Researcher: Our target is a SnoaL-like domain-containing protein from Actinomycetota. The site is mostly helical, with an adjoining strand and loops.

The target sequence is: MTTALPDPVATAIDATNAGDLQAFLDAFTPDGAVDDWGRVFTGPTEIAGWSDNEFIGKNVTLEVTEVTTTGADTVVIATVGGDGFNGPSTFTYTVSGDKLSRMMIRE

The starting nanobody is: QLQLVESGGGLVQPGGSLRLSCEASGFTFSIYAMGWYRQAPGKQRELVAYISSRGSTYLADSVKGRFTISRDNAKNTVYLQMNSLRPEDTAIYYCAKDDIDEDGYQKLYWGKGTPVTVSS

Modeller: Every structure and outcome here is computed; none comes from measurement. Numbering is sequential along each chain, not an antibody scheme, and residues are the binder's unless marked as the target's. Each round edits the template, the best design so far.

Researcher: If we make A33K and S52F, do we lose affinity?

Modeller: Yes, predicted affinity falls sharply. Ala33 and Ser52 both graze target Asp52, and the variant cannot be placed reliably. Two bulky replacements may crowd this spot.

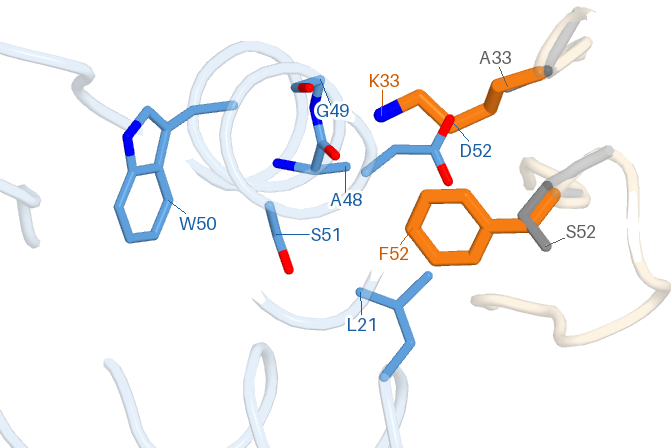
S52F and A33K overlaid on the template's pose near target Asp52, with old side chains gray, new ones orange and target residues blue. In every panel, a dashed line is a polar contact in that particular model; only those that persist from model to model count as bonds in the text.

Researcher: Evaluate I31L with L59Y: better binder, worse binder, or equivalent?

Modeller: Equivalent, as predicted, so the template stays. Position 31 makes no lasting contact either way. Position 59 hydrogen-bonds to target Gln22 through its backbone, which tyrosine also supplies.

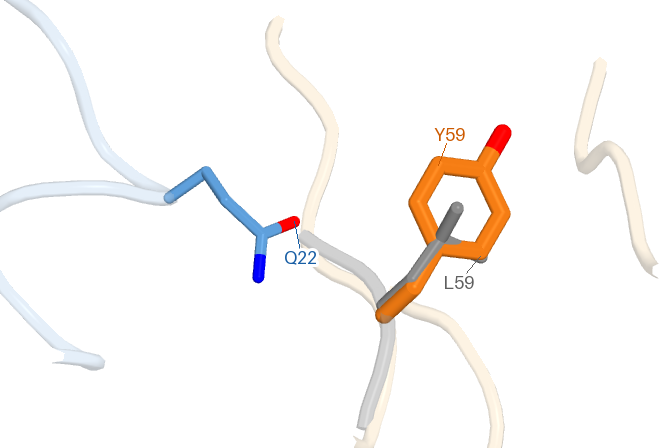
L59Y beside target Gln22.

Researcher: Are Y105N and L108I expected to increase affinity?

Modeller: No; a decrease is expected. Tyr105 lies against target Arg39 and Phe41, while Leu108 only brushes target Thr45. The variant's pose is uncertain, but losing the aromatic ring is a plausible cost.

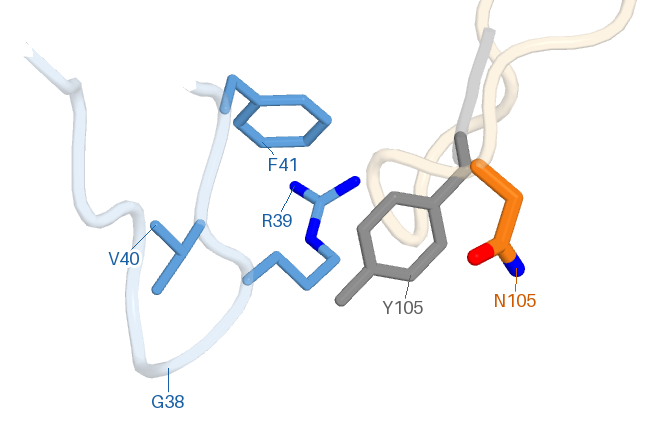
Y105N overlaid on the template's pose near target Arg39 and Phe41.

Researcher: Say what Y50F with Q106P does to the interaction.

Modeller: It greatly tightens the predicted interaction, and this becomes the template. Phe50 keeps tyrosine's contacts with target Leu21, Ala48 and Asp52, with no hydroxyl to bury. Pro106 gives up glutamine's packing and hydrogen bond at target Thr45 to rest on target Phe41 and Glu46. Either edit could contribute.

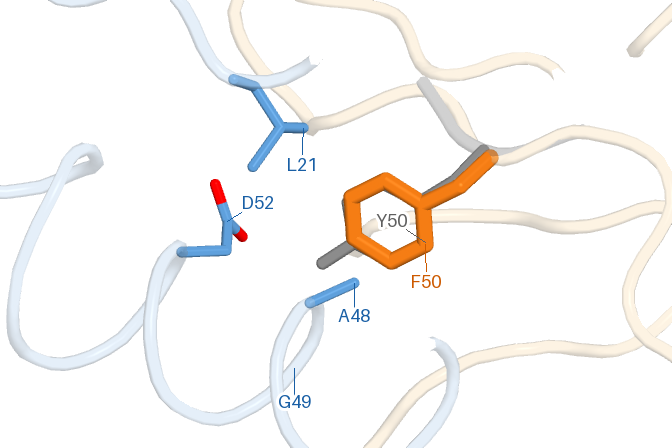
Y50F among target Leu21, Ala48 and Asp52.

Researcher: Is the S56I, P106Q variant a stronger binder?

Modeller: No, it is predicted to be weaker. Ile56 meets target Leu21 more fully than serine does, and Gln106 returns from target Phe41 and Glu46 to target Thr45. These contacts don't reveal which edit costs.

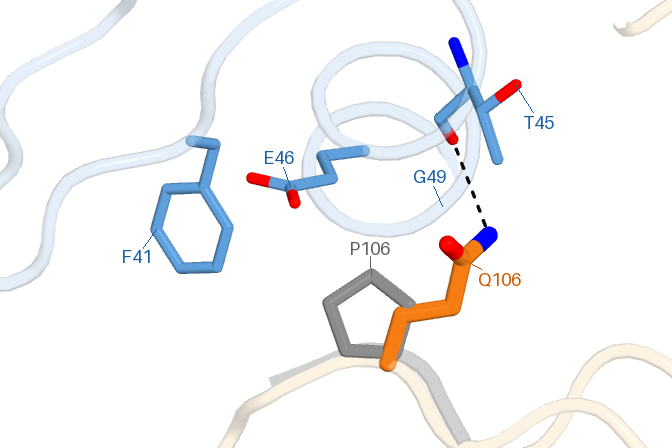
P106Q near target Phe41, Thr45 and Glu46.

Researcher: If we make F50Y and L59Y, do we lose affinity?

Modeller: Yes, predicted affinity falls. Tyr50 hydrogen-bonds to the backbone of target Ala48 but leaves target Asp52. Tyr59 keeps the backbone bond to target Gln22 and is tolerated in the second round, so suspicion rests on the hydroxyl at 50.

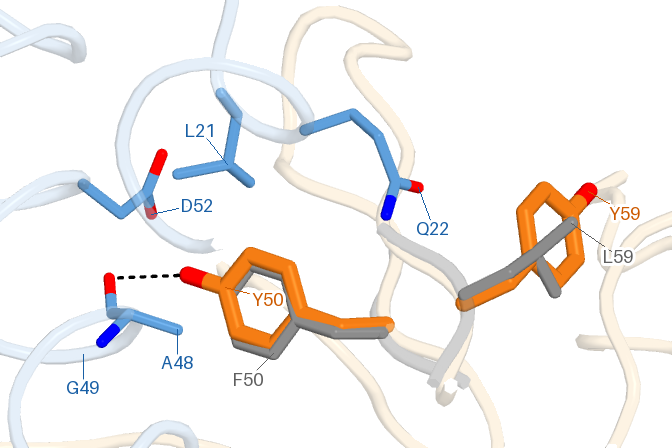
F50Y and L59Y with target Gln22, Ala48 and Asp52.

Researcher: Evaluate S53Y with R54S: better, worse, or equivalent?

Modeller: A far worse binder, by prediction. Tyr53 reaches target Asp52 and Gly57, where serine has no steady partner, but Ser54 loses arginine's bond to the backbone of target Gly57. That loss may outweigh the new contacts, or tyrosine may fit poorly.

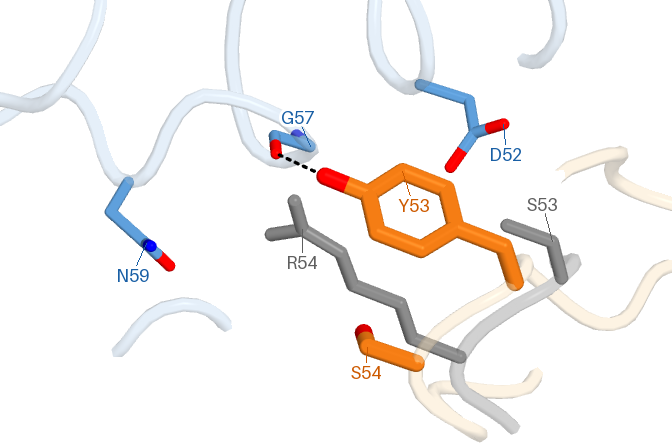
S53Y and R54S near target Asp52, Gly57 and Asn59.

Researcher: Are S52D and D103G expected to increase affinity?

Modeller: No; a decrease is expected. The binder's new Asp52 presses against the target's Asp52, and their repulsion probably outweighs the hydrogen bonds Ser53 gains there. Position 103 only skims target Arg39, before and after.

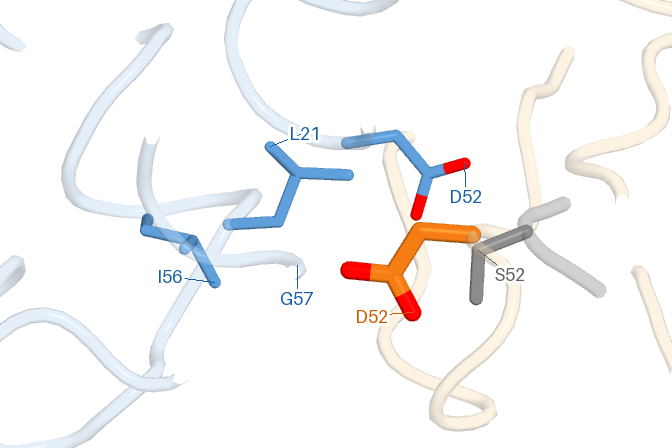
S52D beside target Leu21 and Asp52.

Researcher: Say what Y58L with L59N does to the interaction.

Modeller: It greatly loosens the modelled interaction. Tyr58 covers target Leu21, Gln22, Leu25 and Pro44, a largely nonpolar patch that leucine may not span. Asparagine could in principle keep Leu59's backbone bond, but no dependable pose emerges to check.

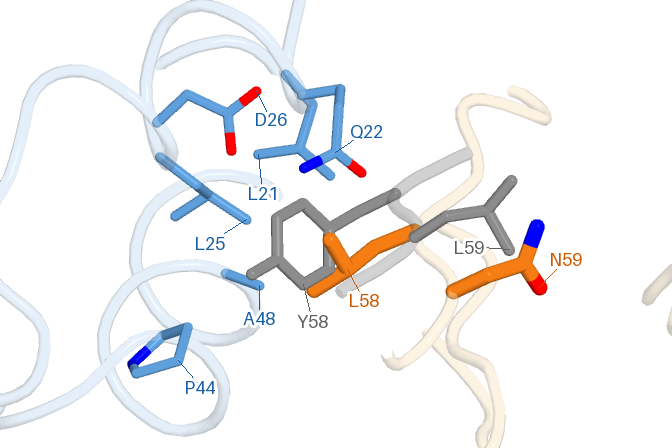
Y58L and L59N near target Leu21, Gln22, Leu25 and Pro44.

Researcher: Is the S52A, S53H variant a stronger binder?

Modeller: Yes, it is predicted to be stronger, and becomes the template. Unlike serine, His53 nestles against target Asp52 and Gly57, hydrogen-bonding to that aspartate through both backbone and side chain. Ala52 remains a light contact, while Ala33 closes on target Asp52. This acid seems to suit hydrogen-bond donors with small neighbours.

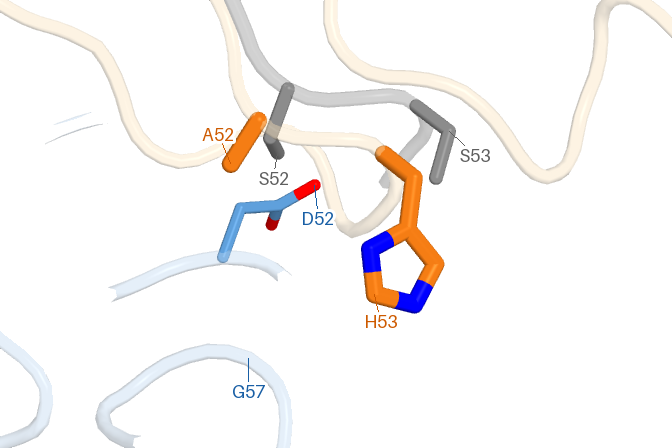
S53H and S52A beside target Asp52 and Gly57.

Researcher: If we make R54K and P106Q, do we lose affinity?

Modeller: No, we gain predicted affinity, and both edits enter the template. Lys54 keeps the salt bridge that Arg54 now makes with target Asp83 and adds a bond to the backbone of target Gly57. Gln106 trades proline's packing for packing and a hydrogen bond at target Thr45. Since P106Q accompanies a loss earlier, lysine is the likelier contributor, though the template differs.

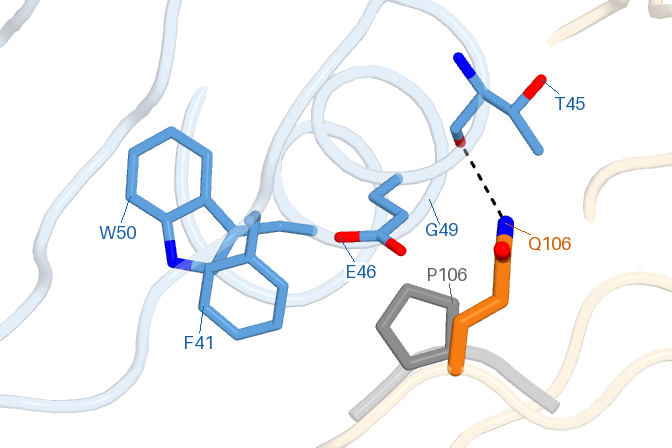
P106Q among target Phe41, Thr45, Glu46 and Gly49.

Researcher: Evaluate G104I with Y105H: better, worse, or equivalent?

Modeller: Far worse, in the prediction. Gly104's backbone bond to target Arg39 disappears, as does Tyr105's packing against target Arg39 and Phe41. Branched isoleucine may forbid a loop shape that glycine allows, and histidine offers a smaller ring.

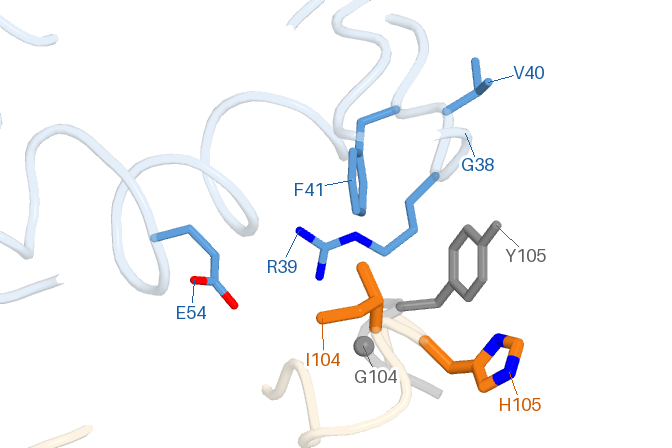
Y105H and G104I near target Arg39 and Phe41.

Researcher: Are F50Y and Y105R expected to increase affinity?

Modeller: No; a large decrease is expected. Tyr50 again bonds to target Ala48, but loses target Gly49 and Asp52. Arg105 leaves target Arg39 and Phe41, perhaps repelled by that arginine, and Gly104's backbone bond goes too.

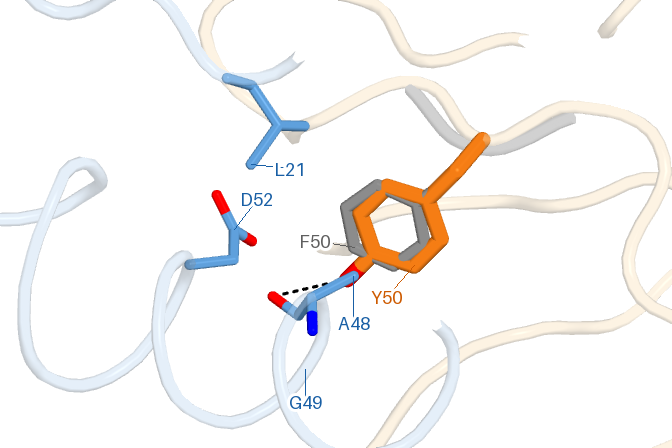
F50Y beside target Ala48, Gly49 and Asp52.

Researcher: Say what D98S with Q106H does to the interaction.

Modeller: Nothing notable; the predicted interaction holds, and the template stays. Position 98 is peripheral either way. His106 lacks glutamine's hydrogen bond but spreads over target Phe41, Thr45, Glu46 and Gly49, while Leu47, Phe50 and Tyr105 lose some packing. The changes may cancel.

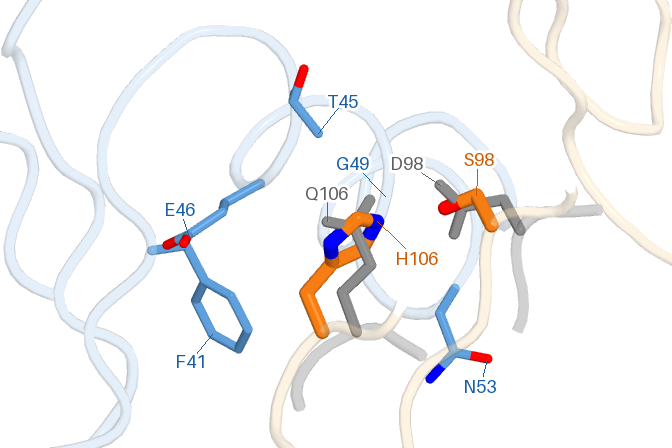
Q106H and D98S near target Phe41, Thr45 and Gly49.

Researcher: Is the K54Y, L108H variant a stronger binder?

Modeller: No, it is predicted to be much weaker. Tyr54 leans on target Gly57 but loses lysine's hydrogen bond there and its salt bridge to target Asp83. Position 108 still just grazes target Thr45, so the missing lysine probably matters more.

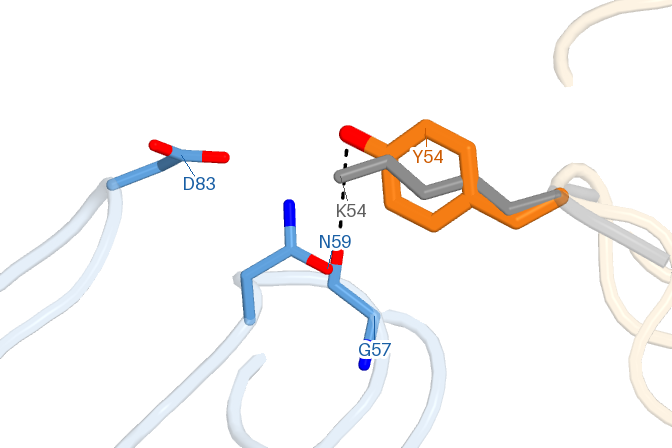
K54Y near target Gly57 and Asp83.

Researcher: If we make Y58H and I100L, do we lose affinity?

Modeller: Yes, computed affinity falls steeply. His58 gains a hydrogen bond to target Gln22 but no longer reaches target Pro44, and Ser56 loses its bond to the backbone of target Leu21. Leu100 meets target Asn53 as isoleucine does, which points toward the smaller, more polar ring at 58.

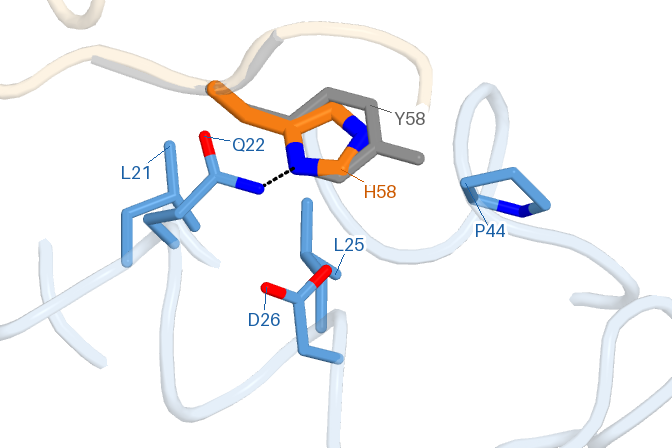
Y58H among target Leu21, Gln22, Leu25 and Pro44.

Researcher: Evaluate H53S with K54G: better, worse, or equivalent?

Modeller: A worse binder, as modelled. Ser53 lacks histidine's hydrogen bonds to target Asp52, and Gly54 lets go of target Gly57 and Asp83. Both replacements seem too short for these polar partners.

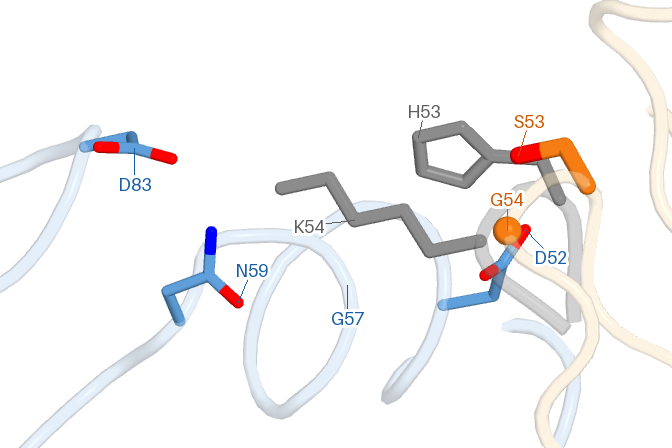
H53S and K54G near target Asp52, Gly57 and Asp83.

Researcher: Are K54N and Y58L expected to increase affinity?

Modeller: No; a large decrease is expected. Shorter, neutral Asn54 holds neither target Gly57 nor target Asp83. Leu58 retains target Leu21, Gln22 and Leu25 but, like histidine, misses target Pro44, and Ser56 again loses its bond. Either edit may be responsible.

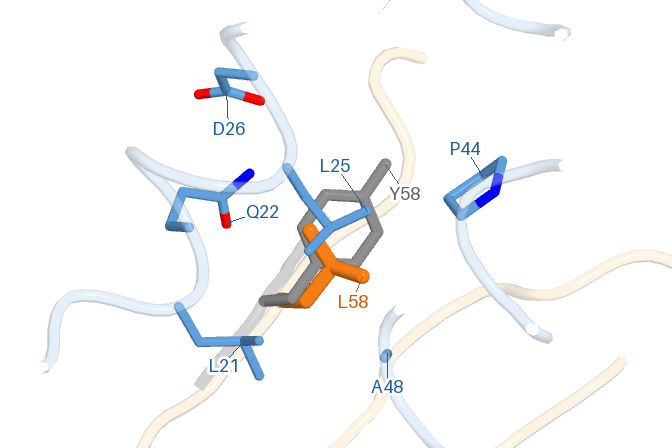
Y58L beside target Leu21, Leu25 and Pro44.

Researcher: Which design ranks best overall?

Modeller: The one carrying Y50F, S52A, S53H and R54K, with position 106 back at glutamine. It is predicted to bind far better than the start, and its interface is modelled with confidence.

Its sequence is: QLQLVESGGGLVQPGGSLRLSCEASGFTFSIYAMGWYRQAPGKQRELVAFIAHKGSTYLADSVKGRFTISRDNAKNTVYLQMNSLRPEDTAIYYCAKDDIDEDGYQKLYWGKGTPVTVSS

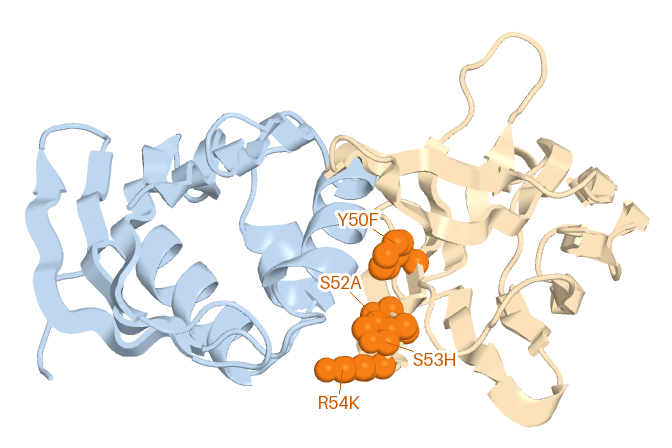
The final complex, with the target pale blue, the binder pale orange and side chains differing from the start as orange spheres.

Researcher: What does this target want from a binder?

Modeller: The edits come in pairs, so individual preferences are inferred. In CDR2, the predictions favor phenylalanine at 50 against target Leu21 and Ala48, and tyrosine at 58 reaching target Pro44. Around target Asp52 they favor small residues at 33 and 52 and histidine at 53, followed by lysine at 54 for target Gly57 and Asp83.

In CDR3, they favor Gly104 and Tyr105 along the strand bearing target Arg39 and Phe41, while 106 accepts glutamine, proline or histidine depending on context. They disfavor a hydroxyl on the ring at 50, bulk or negative charge at 52, losing the positive charge at 54, and giving up tyrosine at 58 or 105.